A nanobody against a PadR domain, one substitution at a time

How does a binder cover greasy side chains on a helical surface while also satisfying the charges and backbone groups among them? That is the problem at this site on a transcription regulator PadR N-terminal domain-containing protein, where isoleucine, leucine and proline sit beside glutamate and lysine. All structures here are computed, and every binding outcome is a prediction drawn from a modeled interface, with nothing measured.

Target sequence: MNTENTKAQMRKGILEFCILSLISKKEMYVSDLMEALKSGALDVVEGTLYPLLTRLKNTELLTYRWEESTGGPPRKYYSITPKGIEFLNELKTTWNQLTDAVNKITNPS

Starting nanobody: QLQLVESGGGLVQAGGSMRLSCAASRNIEIFAAGWHRQAPGKQRELVAKITGDSLTYADSVKGRFTISRDNTKNTVYLQMNSLKVEDTAVYYCAAGGSGGEWGYWGQGTQVTVSS

This is the structural model for those sequences.
Amino acid sequence: MNTENTKAQMRKGILEFCILSLISKKEMYVSDLMEALKSGALDVVEGTLYPLLTRLKNTELLTYRWEESTGGPPRKYYSITPKGIEFLNELKTTWNQLTDAVNKITNPS
Amino acid sequence: QLQLVESGGGLVQAGGSMRLSCAASRNIEIFAAGWHRQAPGKQRELVAKITGDSLTYADSVKGRFTISRDNTKNTVYLQMNSLKVEDTAVYYCAAGGSGGEWGYWGQGTQVTVSS
């Protein structure tokens, strides 16, 4: 069994949940998002993050606008859509139920 | 579906205060919430927005209006102080994404400020 592949599969769904939750609280540049994820002790590299953002954009859960910069190229400034908020609501409920179930199974009293 | 219902509008004298309420049919904590207004013959404009802990106000109402919310009651408020005749408008509650992508709107409540 490939342990690294198993870890990647477990993280993928969790990471999308975290991304939506963070951006629901405020609009973010990718750099802000990476900093917030690192502060929450999730290891994320750009090679992992950009495909997830692309998928979330293409499924209309996120959107972005170009923000002009006085000293550099314009940057993508992400926000969550109403569809994204509704999806995040479902994910929060599912996450709470899943964590409760997993804890009961793995730590029986 | 999310339903938003405004209340608290009415007639008030200039210099007075009024509190608008927006009752949501379910918890909207993760939504951005906002108050907009439309005066006769004018475009609808954002008055105040709350996203997470961040508050945004139109320049014309800064220092006079306060947006807040009580997530235990699924309610968003607009406290309006030092009201002016120019504040006369229909006030609408809205909810949406973090960038102001308003997906849900109330029907509006009339606020009339008399001199």

Numbering runs sequentially along each chain and follows no antibody scheme. In the starting nanobody's CDR1 loop, I30 and F31 lie against a target helix, and R26 forms a salt bridge with target E86. In CDR3, S98 hydrogen-bonds to the target backbone, E101 to target S79, and Y104 to target E86. This design is the first lead.

What does F31Y do, adding a hydroxyl to the CDR1 ring that rests on target I85 and E86?

Result: Predicted affinity decreases sharply, and the starting design stays. The mutant has no reliable modeled pose, so contacts cannot explain the loss. The hydroxyl may land where it sheds water without finding a partner.

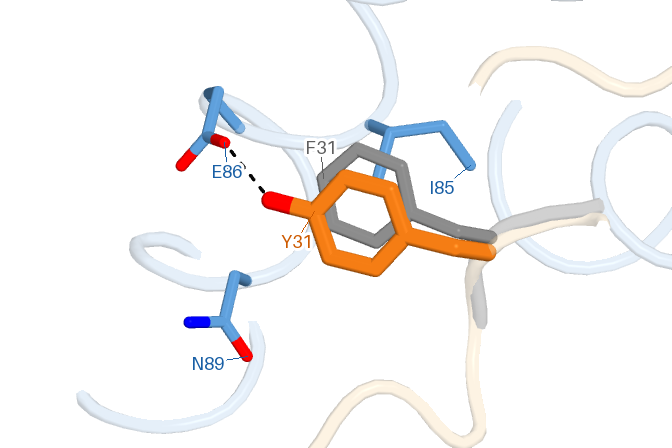
F31Y beside target I85, E86 and N89, with the old side chain in gray, the new one in orange and target residues in blue. The close-ups each come from a single predicted structure, whose polar contacts are dashed; the text goes by what most predictions agree on, which may be fewer bonds.

How about F31W, which puts a double ring at that same contact with target I85 and E86?

Result: Computed binding goes up, and this mutant becomes the current lead. W31 keeps both contacts and adds target P82, although binder E101 loses its hydrogen bond to target S79. The broader ring probably covers more nonpolar surface.

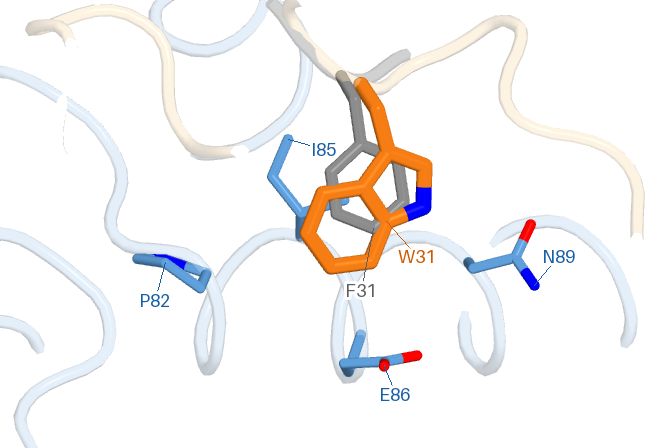
F31W with target P82, I85, E86 and N89.

Next door, binder I30 touches target I85, L88 and N89. What happens when I30F makes it aromatic?

Result: The substitution is expected to enhance affinity, and it joins W31 in the current lead. F30 lies against target S24, L88 and K92, and binder E29 gains a salt bridge to K92. The ring appears to span two target helices, and the new charge pair may help too.

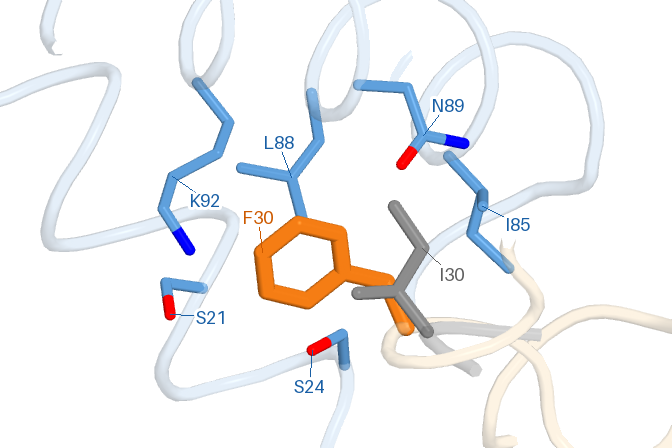
I30F among target S21, S24, I85, L88, N89 and K92.

In CDR3, G97 only grazes target I80, T81, P82 and I85. What comes of giving it a large ring with G97W?

Result: Computed binding goes down steeply. W97 contacts target P82, but binder W31 leaves target E86, and binder S98 loses both its contact with target S24 and its backbone-to-backbone hydrogen bond with target I80. The bulk seems to push its neighbors out of place.

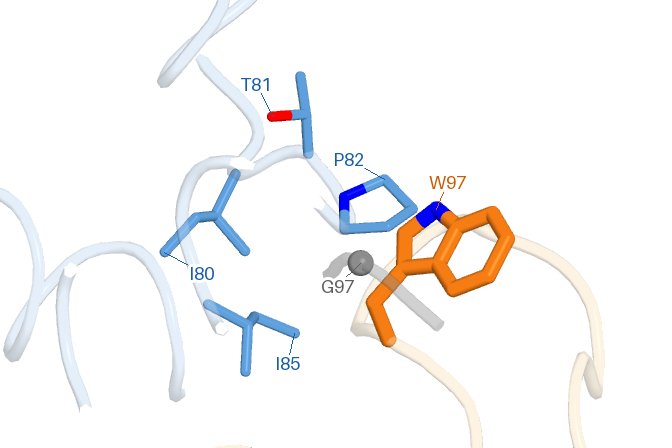
G97W with target I80, T81, P82 and I85.

How does the same lightly touching glycine respond to G97E, which brings a flexible, charged side chain?

Result: This is computed to be strongly unfavorable, and no dependable pose emerges. Crowding is a plausible cause, perhaps compounded by burying a charge.

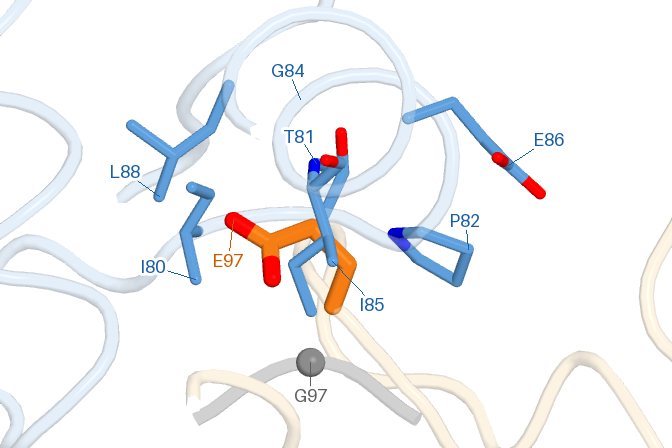
G97E laid onto the lead's pose, with target I80, T81, P82, G84, I85, E86 and L88.

Binder E29 pairs with target K92. What if E29Q keeps its shape but removes its charge?

Result: Predicted affinity decreases by a wide margin, so E29 stays. The mutant cannot be placed with confidence, but the similarity of the two side chains suggests that the negative charge facing the lysine is what matters.

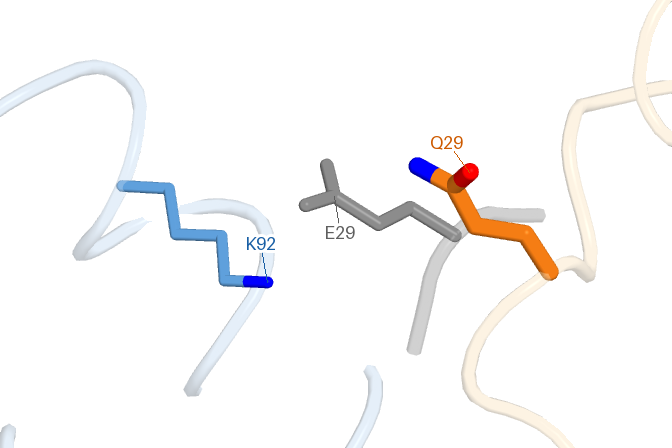
E29Q with target K92.

Binder A33, in CDR1, makes no consistent contact with the target. Does lengthening it with A33M matter?

Result: Predicted affinity increases, and the current lead now carries M33 alongside F30 and W31. The methionine has no regular target partner either, so the contacts leave the gain unexplained. It might support the binding loops from within the nanobody.

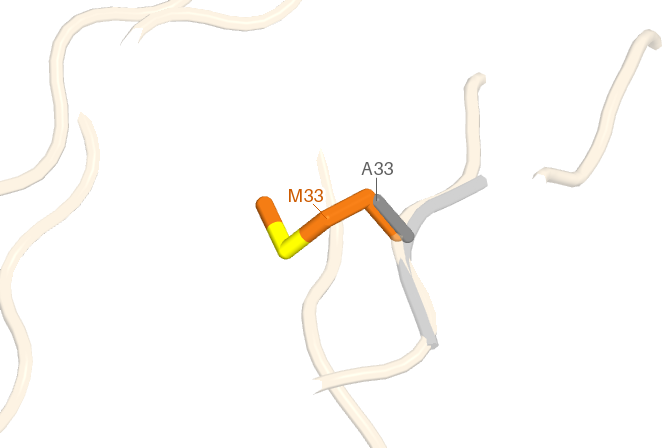
A33M, with no target residue close enough to draw.

Binder S98 touches target S24, hydrogen-bonds to the backbone of target I23 and I80, and pairs its own backbone with I80. What follows when S98G removes the side chain?

Result: The change is expected to reduce affinity. G98 retains only the backbone pairing, and binder Y104 stops resting against target E86. The serine hydroxyl probably pins the loop to the target's main chain.

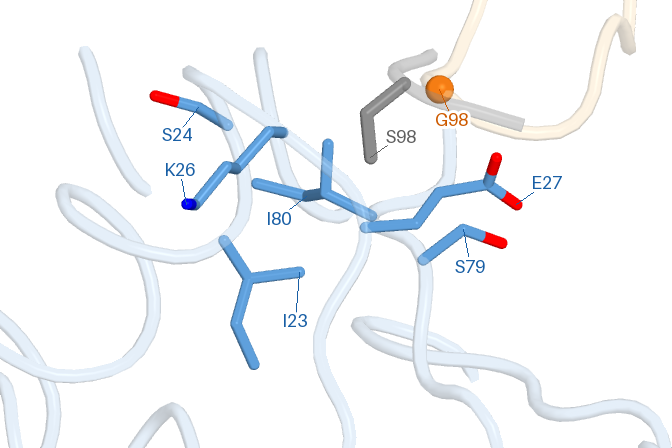
S98G with target I23, S24, K26, E27, S79 and I80.

Binder G96 brushes target P82 and I85. What is the effect of one added methyl group, G96A?

Result: Computed binding goes down a long way, and the modeled pose is uncertain. There may be no room for a side chain, or CDR3 may need a backbone shape that glycine adopts most easily.

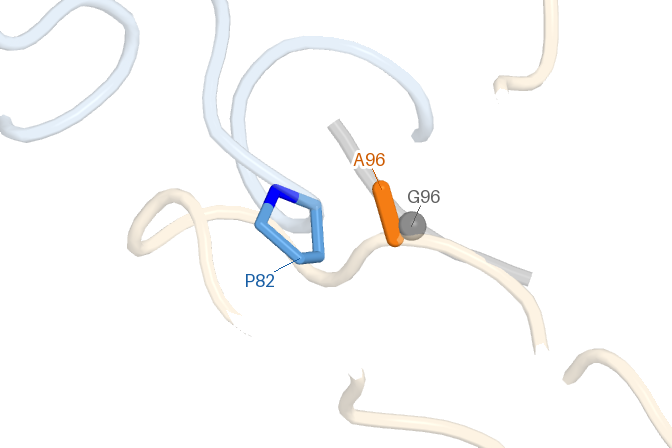
G96A laid onto the lead's pose, beside target P82.

Back at binder S98, what if S98F puts an aromatic ring where the serine meets target I23, S24 and I80?

Result: Predicted affinity decreases greatly, with no trustworthy pose to inspect. Phenylalanine lacks the hydroxyl, as glycine does, and its bulk may also crowd the target backbone.

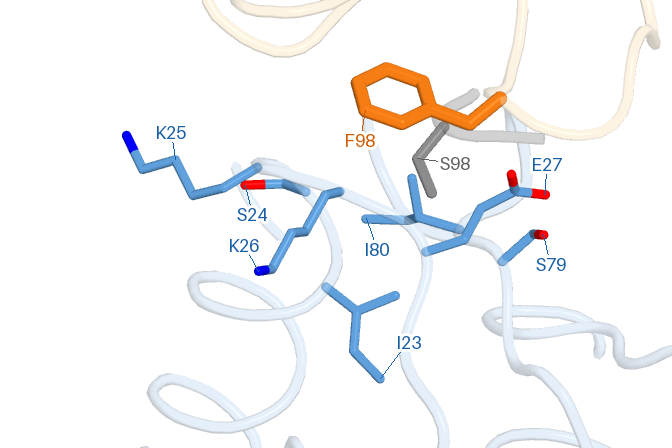
S98F with target I23, S24, K25, K26, E27, S79 and I80.

Binder G99 makes glancing contact with target E27, S79 and I80. How does G99Y fare?

Result: The substitution is computed to be highly unfavorable. Y99 reaches target E27 and R65, but binder S98 loses its hydrogen bond to target I23 and its contact with S24, while binder Y104 no longer leans on target E86. The new contacts apparently come at the expense of more valuable ones.

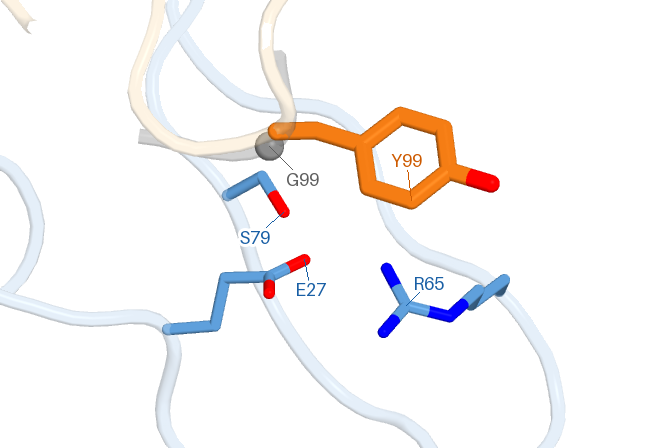
G99Y with target E27, R65 and S79.

What about G96R, which places a long, positive side chain where glycine skims target P82 and I85?

Result: It is expected to reduce affinity severely, and the complex has no convincing pose. Since alanine also does badly here, losing glycine is a likelier cause than adding charge.

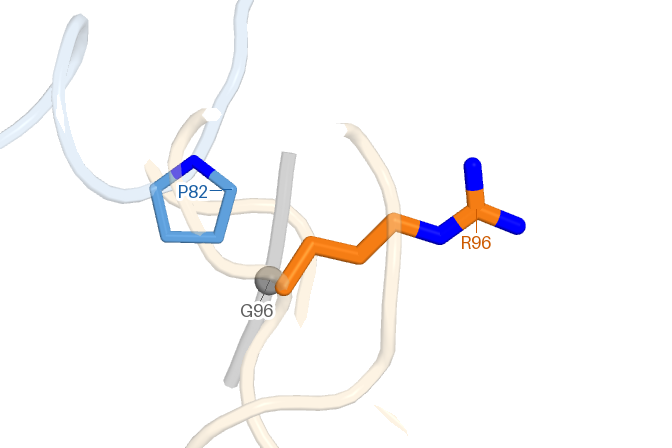
G96R laid onto the lead's pose, beside target P82.

Binder F30 sits against target S24, L88 and K92. What does restoring isoleucine with F30I do now that M33 is present?

Result: Computed binding goes down, and F30 is kept. I30 returns to target I85, L88 and N89, giving up S24 and K92. This supports the idea that the ring's reach across two helices is useful.

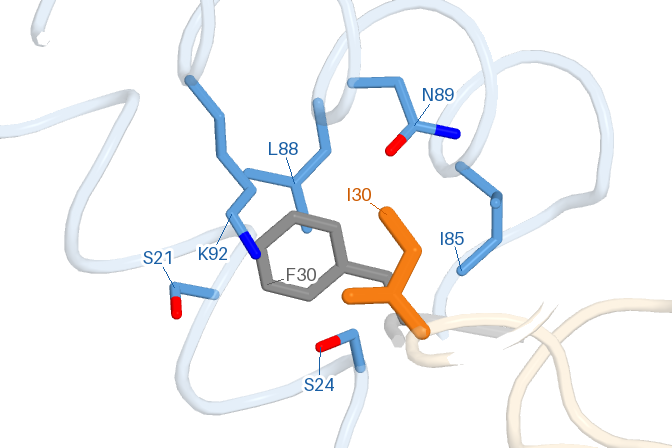
F30I among target S21, S24, I85, L88, N89 and K92.

How does G99A, a small addition to the glycine skirting target E27, S79 and I80, compare with the current lead?

Result: Predicted affinity decreases, though less than with tyrosine. A99 makes only faint contact with target E27 and S79, and binder Y104 again loses its packing against target E86. Even a methyl group may shift this loop.

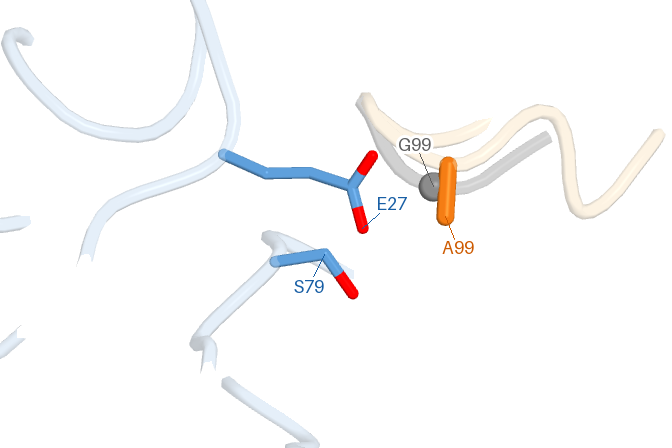
G99A with target E27 and S79.

Farther along CDR3, G103 just reaches target P82. What happens with G103Y?

Result: The substitution is computed to be unfavorable. Y103 settles against P82, while binder F30 and S98 pick up target N89 and K26, respectively. However, binder E101 comes off P82, S98 loses its backbone pairing with target I80, and binder Y104 loses its hydrogen bond to target E86. The extra packing probably does not repay those losses.

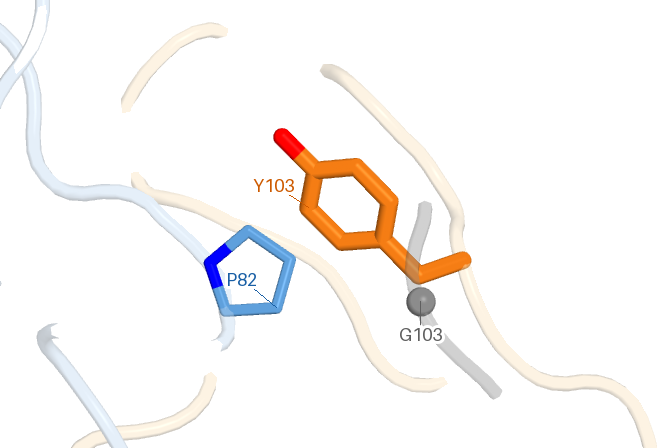
G103Y with target P82.

And what does G97I do, setting a branched hydrocarbon where glycine lightly meets target I80, T81, P82 and I85?

Result: Computed binding goes down heavily, and no pose is well supported. Aromatic, acidic and aliphatic replacements all fare poorly here, which points to a need for glycine's small size or backbone freedom.

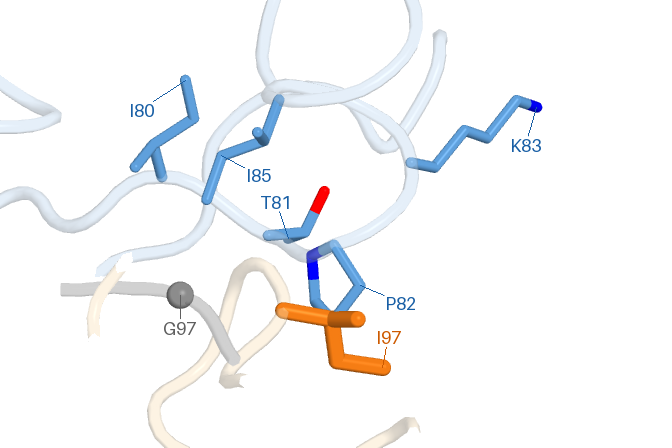
G97I laid onto the lead's pose, with target I80, T81, P82, K83 and I85.

The best design of the series combines I30F, F31W and A33M. Its predicted binding is far better than that of the start, and its interface is modeled with confidence.

Final sequence: QLQLVESGGGLVQAGGSMRLSCAASRNIEFWAMGWHRQAPGKQRELVAKITGDSLTYADSVKGRFTISRDNTKNTVYLQMNSLKVEDTAVYYCAAGGSGGEWGYWGQGTQVTVSS

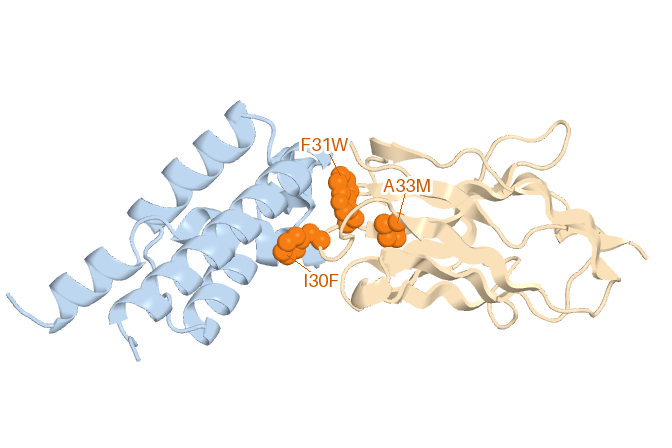
The whole final complex, with the target in pale blue, the binder in pale orange and the side chains changed by I30F, F31W and A33M as orange spheres.

So what does this target want from a binder? In CDR1, the predictions favor two aromatic side chains: phenylalanine at 30 against target S24, L88 and K92, and tryptophan at 31 across target P82, I85 and E86. They also favor a negative charge at 29, facing target K92, and methionine at 33, for reasons the contacts do not reveal.

In CDR3, they favor a small hydrogen-bonding serine at 98 against the backbone of target I23 and I80, with glycines at 96, 97, 99 and 103. Binder E101 on target P82 and binder Y104 on target E86 complete the modeled interface, though neither is varied here. The changes to avoid, by these predictions, are tyrosine at 31, removing the charge at 29 or the hydroxyl at 98, and treating the CDR3 glycines as empty space to fill.